User: The site I want to bind on large ribosomal subunit protein uL24 from Haloquadratum walsbyi is crowded with acidic side chains, with a few nonpolar ones among them. How does a binder grip a surface that is so comfortable in water?

Target: MSKQPRKQRTRTETAPLHERQRAVRATLSDELREEYGQRNVRVNAGDTVEVLRGDDAGHEAEVVTVDLTETVIHVEDVTIEKADGEEVPRPLDSSNLRVTELNLEDSKREARLEEGDEQ

Starting nanobody: EVQLLESGGGLVQPGGSLRLSCAASGFIFLLHSMSWVRQAPGKGPEWVSGISATGSRIYYADSVKGRFTISRDNSKNTLYLQMNSLRAEDTAVYYCAKLRRGSSDFGDYDYRGQGTLVTVSS

A model of the two together, with the target as the first chain:
């Protein structure tokens, strides 16, 4: 099952990496907050997120890319069709997302989350 | 302007193998889940396998589990289906399909190609 299934211009691509990484954090679902003892997490490709606002609100799907230069996130099936019929990714701000499943393929991320050290 | 072009079909003996490819264009391939669907002569379409946009989630129909492997190469906009241990009942036209936006059902697609014929015959 599952699949399945919305800023302003953020700071510039010249911002230090740690500031850009902070700009791409999203809240965790209530279940994940209880499981890991954290309110939010830096979003990774492969995480499952729910879009909270905008035309795509309620859509739940996989994070495909996290663009640290533009501090935007692209999510599966979330695109804009331009007037000429061209499809482009809809940029999403992490503040409009909630992480509902974590991608734990990276064992170091998993270890940090289980110890409460995710940064 | 979504275009899906399947290739790699042919005639094989039972127990043989084939690899199908699907070249995609006209949409942002890496942002969309994809499926393989097949249709035997005179029968309705049957979903075969699906793969999420990143490839992290992969699903198979029970009839093909352990024999078929779906994969994708997002840098080449290509979907693949490796078919091993082929049986007569696998004979069908195989279609590459782009899932309908927002659907959690990998059998719910809005575009498919013209298909490639796989015939498994002794």

Model: It has to make up for the water it displaces, through polar contacts and close packing. All structures and binding changes here are computed, not measured. Numbering is sequential along each chain rather than by an antibody scheme, and substitutions are always in the binder.

User: Binder Ser56 in CDR2 hydrogen-bonds to target Glu62, while binder Asp105 in CDR3 has no stable contact. Would I regret ordering p.Ser56Phe with p.Asp105Arg?

Model: No, predicted binding improves, and this becomes the working design. Phe56 lies against target Asn103 and Glu105, while Arg105 finds no lasting partner. Added packing or a friendlier charge near an acidic target could explain the gain; this variant cannot separate them.

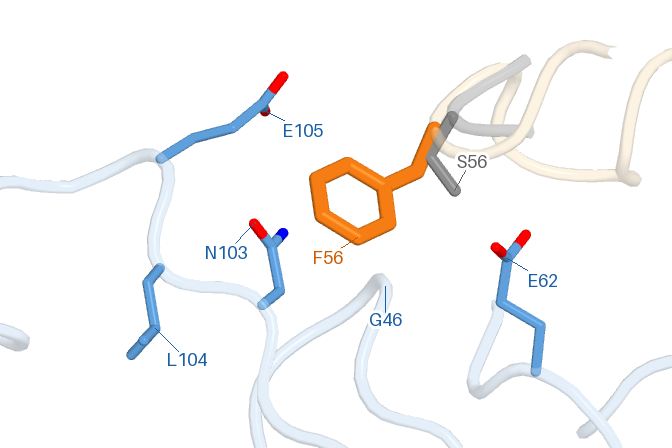
Substitution p.Ser56Phe near target Glu62, Asn103 and Glu105, with the old side chain gray, the new one orange and target residues blue. Each close-up shows one of several predicted models, with close polar atoms joined by dashes; only those that persist from model to model count as bonds in the text.

User: In CDR1, Leu30 grazes target Val64, and Leu31 rests on target Val64 and Pro89, with a backbone hydrogen bond to Asp77. Is p.Leu30Trp with p.Leu31Tyr stronger or weaker than the working design?

Model: Neither; it is predicted to be about on par and is not kept. Trp30 still only grazes the target. Tyr31 adds packing with target His74 and a hydrogen bond to Thr65, but binder Ala53 loses its packing against target Glu76, possibly offsetting that.

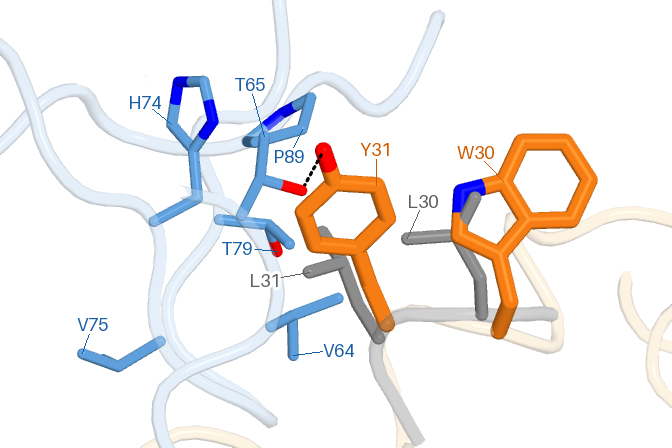
Substitutions p.Leu30Trp and p.Leu31Tyr near target Val64, Thr65, His74 and Pro89.

User: Ile28 in CDR1 contacts target Glu87, Val88 and Pro89, and its backbone hydrogen-bonds to Glu87. Binder Phe56 covers target Asn103 and Glu105. Briefly: p.Ile28Pro with p.Phe56Ser, and binding?

Model: The pair greatly impairs predicted binding and is dropped. Pro28 keeps the packing but, having no amide hydrogen, loses the backbone bond. Ser56 regains target Glu62, while binder Ser52, Thr54 and Arg57 each lose a hydrogen bond. Either substitution could be responsible.

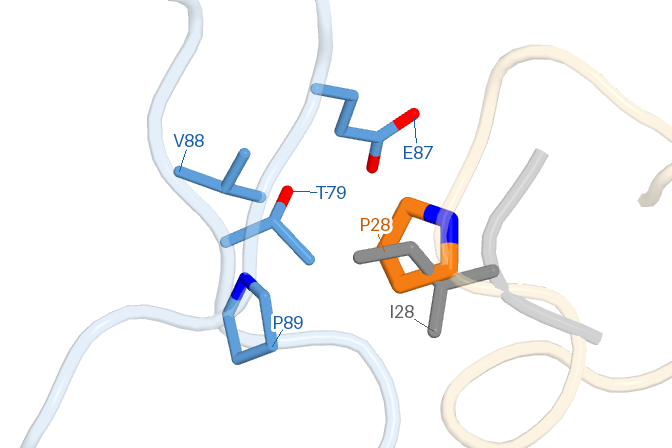
Substitution p.Ile28Pro near target Thr79, Glu87, Val88 and Pro89.

User: Leu99 in CDR3 has no stable contact. In what direction, if any, would p.Leu99Pro with the same p.Ile28Pro move binding?

Model: Modelled binding stays put, as does the working design. Pro28 touches only target Glu87, but Pro99 meets target Asp77, and binder Lys98 forms a salt bridge with target Glu87. Proline at 28 seems either tolerable or compensated here.

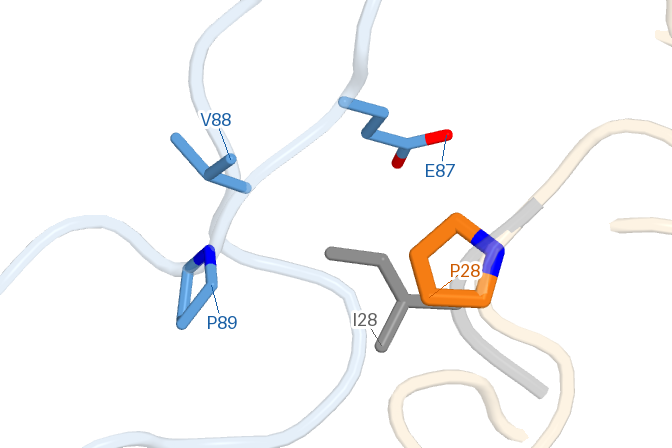
Substitution p.Ile28Pro beside target Glu87, Val88 and Pro89.

User: Binder Arg57 forms salt bridges with target Glu62 and Glu101 and hydrogen-bonds to Gly46 and Thr48. Binder Arg101 pairs with target Asp56 and contacts Asp77. Would I regret ordering p.Arg57Lys with p.Arg101His?

Model: Not really; expected binding is unchanged, so the arginines stay. Lys57 keeps only the bridge to target Glu101. His101 hydrogen-bonds to target Asp56 and Asp77 and touches Val78. The contacts do not explain why losing salt bridges costs so little.

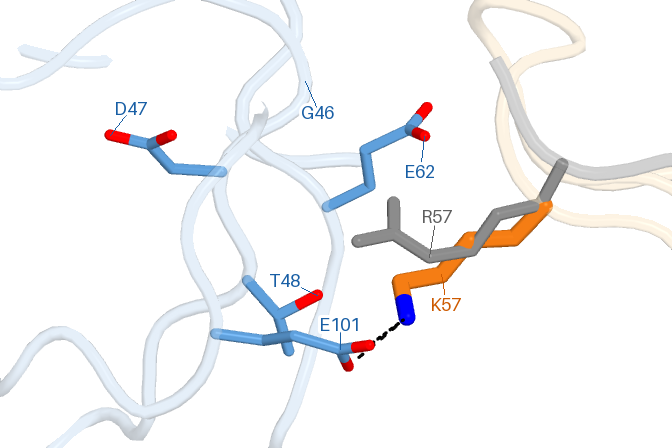
Substitution p.Arg57Lys near target Gly46, Thr48, Glu62 and Glu101.

User: Binder Ile28 still lies along target Glu87 to Pro89, and binder Arg105 has no stable partner. Is p.Ile28Pro with p.Arg105Asp stronger or weaker?

Model: About level in the prediction, and not adopted. Pro28 again touches only target Glu87, and Asp105 holds nothing. Since reverting position 105 alongside Pro28 is tolerated, whereas reverting 56 is very costly, Phe56 probably accounts for the earlier gain.

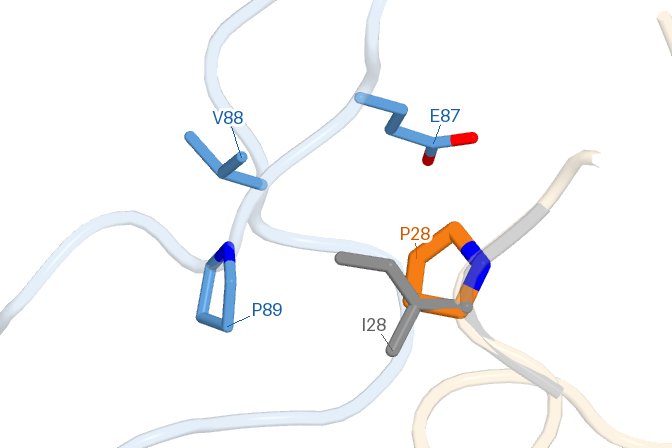
Substitution p.Ile28Pro with target Glu87, Val88 and Pro89.

User: Binder Leu30 skims target Val64, and binder Arg101 engages target Asp56 and Asp77. Briefly: p.Leu30Ile with p.Arg101Lys?

Model: No appreciable effect on computed binding, so the working design stands. Ile30 settles against target Val64, and Lys101 reproduces the arginine's contacts. Both substitutions preserve the side chain's character, which probably explains the tie.

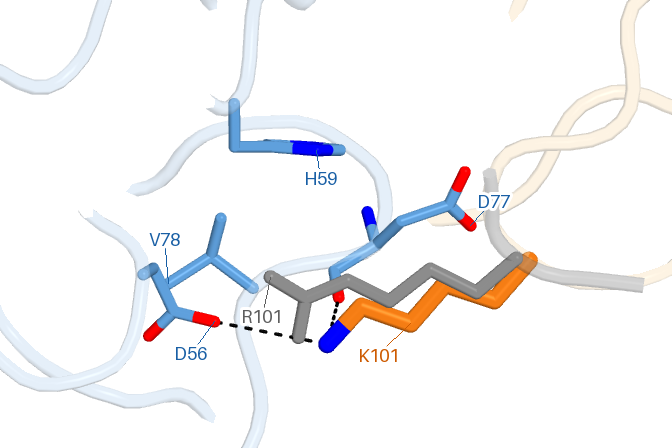
Substitution p.Arg101Lys near target Asp56, His59, Asp77 and Val78.

User: With binder Ile28 along the target's Glu87 strand and binder Leu30 brushing target Val64, which way, if any, would p.Ile28Pro with p.Leu30Ser move binding?

Model: Downward, by prediction, and the variant is set aside. Pro28 retains only target Glu87, and Ser30 scarcely reaches target Val64. Variants with tryptophan or isoleucine at 30 hold level, so losing nonpolar bulk there may hurt, at least alongside Pro28.

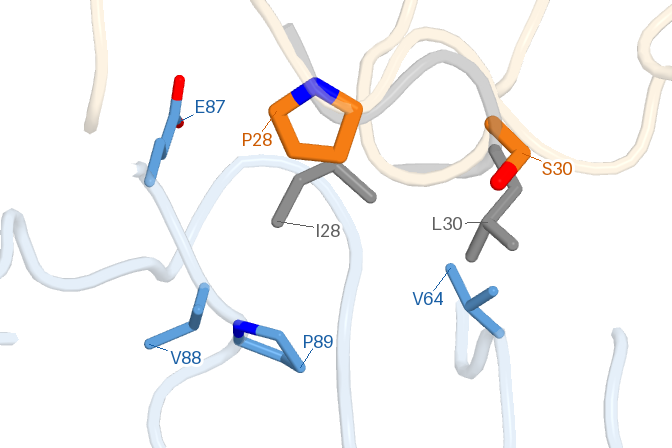
Substitutions p.Ile28Pro and p.Leu30Ser near target Val64, Glu87, Val88 and Pro89.

User: Binder Leu31 sits on target Val64 and Pro89, while Gly102 in CDR3 has no lasting contact. Is p.Leu31Phe with p.Gly102Ser an order I'd regret?

Model: No, predicted binding improves slightly, and both enter the working design. Phe31 keeps leucine's contacts and adds target His74, while Ser102 lightly brushes target Asp56, His59 and Asp77. The ring may fill its patch better, but Tyr31 reaches the same histidine in a variant with no gain, so the credit is uncertain.

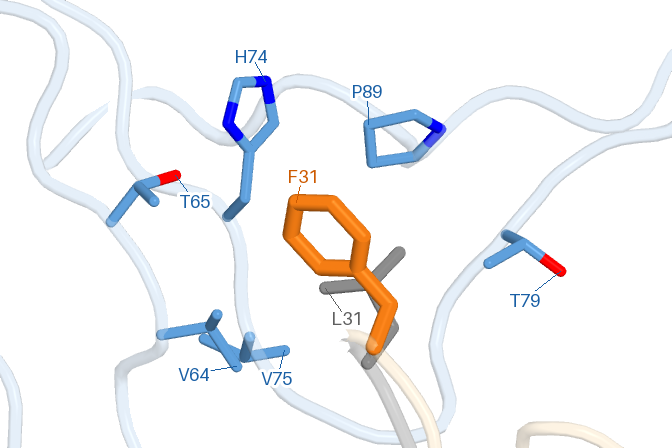
Substitution p.Leu31Phe near target Val64, His74 and Pro89.

User: Binder Leu99 now leans on target Asp77, and binder Ser102 has just those light contacts. Is p.Leu99Asn with p.Ser102Tyr stronger or weaker?

Model: Stronger, as modelled, and both are carried forward. Asn99 has no stable contact. Tyr102 lies against target Asp56, His59 and Asp77, hydrogen-bonding to Asp56 and, through its backbone, to Asp77. Binder Phe31 also gains target Val75 and Thr79. Tyrosine plausibly suits this patch by covering surface while offering a hydroxyl to a carboxylate, though Asn99 may contribute.

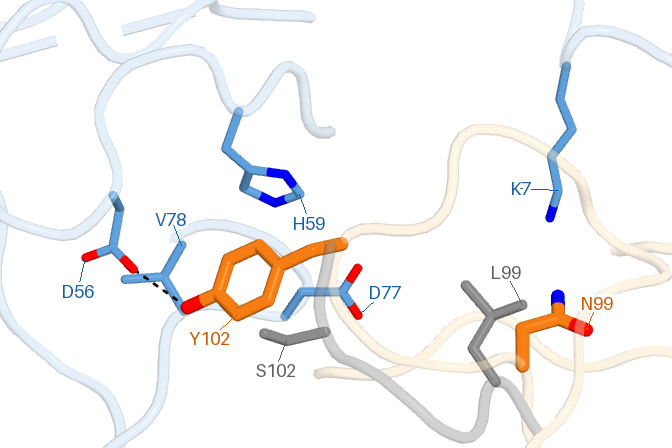
Substitutions p.Ser102Tyr and p.Leu99Asn near target Asp56, His59 and Asp77, with the old binder laid onto the new pose.

User: Thr54 in CDR2 hydrogen-bonds to target Glu62 through both side chain and backbone, and Arg100 in CDR3 just reaches target Asp77. Briefly: p.Thr54Ile with p.Arg100Phe?

Model: No real effect is predicted, and neither is kept. Ile54 gives up the side-chain bond but adds packing with target Ala45, Gly46 and Val64, perhaps an even trade. Phe100 remains at the margin.

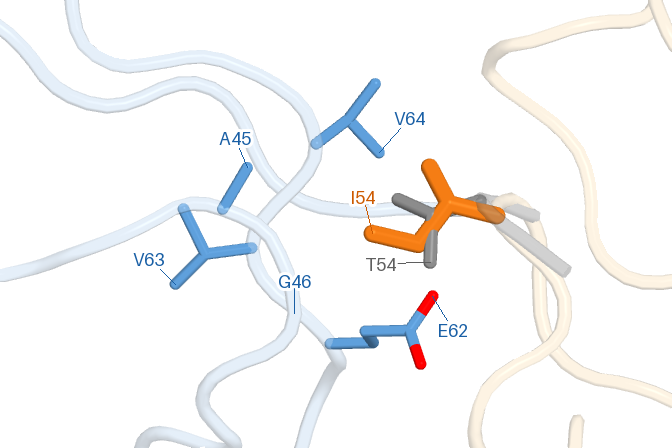
Substitution p.Thr54Ile near target Ala45, Gly46, Glu62 and Val64.

User: Neither Ser104 nor Arg105 in CDR3 holds on to the target. In what direction, if any, would p.Ser104Thr with p.Arg105Tyr move binding?

Model: In no direction, according to the prediction, so the working design is unchanged. Neither new side chain finds a stable partner, suggesting that these positions lie outside the interface.

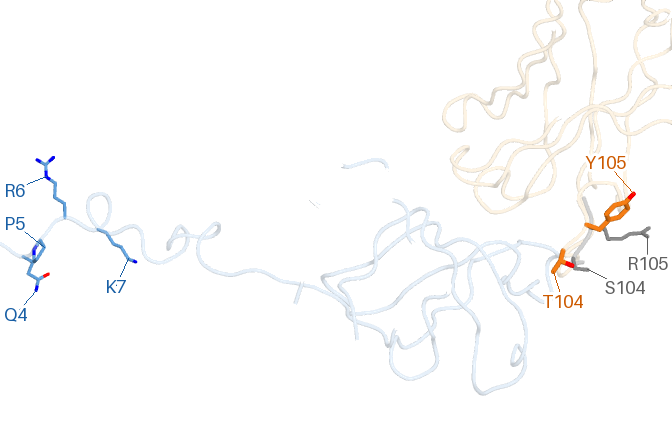
Substitutions p.Ser104Thr and p.Arg105Tyr with target Gln4, Pro5, Arg6 and Lys7.

User: Binder Tyr102 covers target Asp56, His59 and Asp77, while Gly107 in CDR3 has no stable contact. Would I regret ordering p.Tyr102Lys with p.Gly107Ser?

Model: Probably; expected binding gets worse, and the variant is dropped. Lys102 forms a salt bridge with target Asp56 and bonds to the Asp55 backbone, but loses His59 and Asp77. Binder Ile28 and Phe31 also shed some packing. Charge seems a poor replacement for the ring, although Ser107, itself without a partner, might alter the loop.

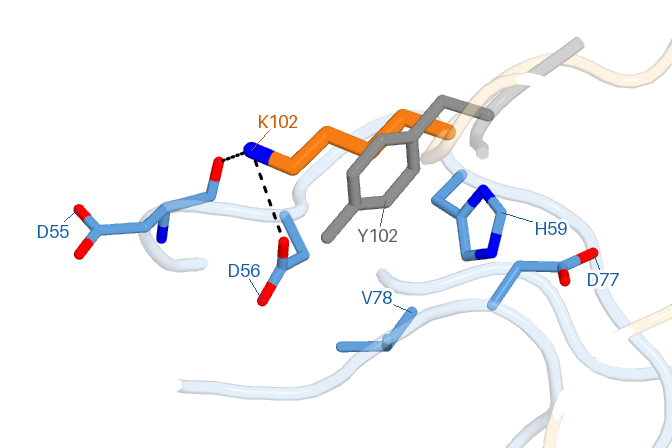
Substitution p.Tyr102Lys near target Asp55, Asp56, His59 and Asp77.

User: Starting from those same Tyr102 contacts, is p.Tyr102Asn with p.Gly107Thr stronger or weaker?

Model: Far weaker in the prediction, and not kept. Asn102 only skims target Asp56, Asp77 and Val78, Thr107 has no stable contact, and binder Ile28 and Phe31 again lose packing. Asparagine offers neither the ring's area nor lysine's charge, which may explain the larger drop, but a branched residue replacing glycine could also strain the loop.

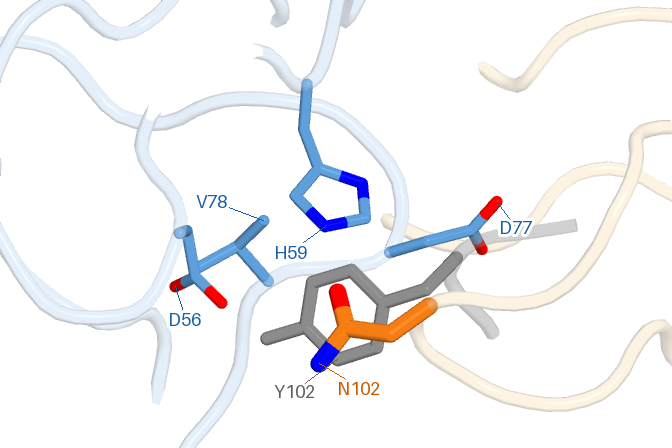
Substitution p.Tyr102Asn near target Asp56, His59, Asp77 and Val78.

User: Which design comes out best overall?

Model: The one carrying p.Leu31Phe, p.Ser56Phe, p.Leu99Asn, p.Gly102Tyr and p.Asp105Arg. It is predicted to bind far better than the start, with a confidently modelled interface.

Its sequence: EVQLLESGGGLVQPGGSLRLSCAASGFIFLFHSMSWVRQAPGKGPEWVSGISATGFRIYYADSVKGRFTISRDNSKNTLYLQMNSLRAEDTAVYYCAKNRRYSSRFGDYDYRGQGTLVTVSS

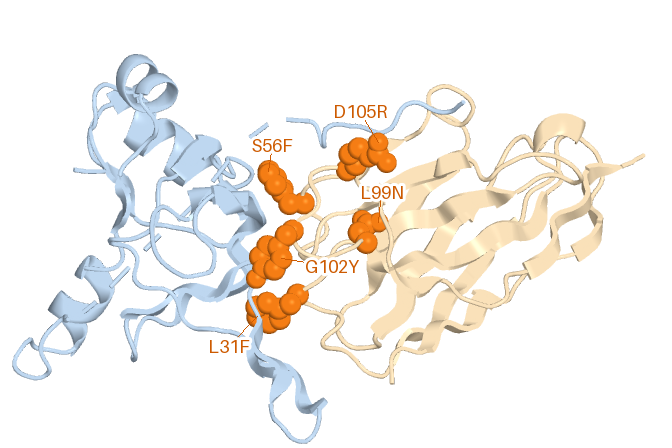
The final complex, with the target pale blue, the binder pale orange and side chains that differ from the start as orange spheres.

User: So what does this target want from a binder?

Model: The predictions favor aromatic packing supported by hydrogen bonds. The best cases are binder Phe56 against target Asn103 and Glu105, and binder Tyr102 across target Asp56, His59 and Asp77. Support is weaker for binder Phe31 on the target patch around Val64, His74 and Pro89.

Around these rings, binder His32, Ser33, Ser52, Thr54 and Arg57 supply polar partners for target Glu87, Glu76 and Glu62, while binder Ile28 and Leu30 add nonpolar contact. Binder positions 54, 57 and 101 tolerate the replacements tried, as do the peripheral 100, 104 and 105.

The predictions argue against small polar residues at binder positions 56 and 102 and, less certainly, against serine at 30 alongside Pro28 or replacing Gly107. Acidic as the site is, they give little reason to add positive charge at the expense of packing.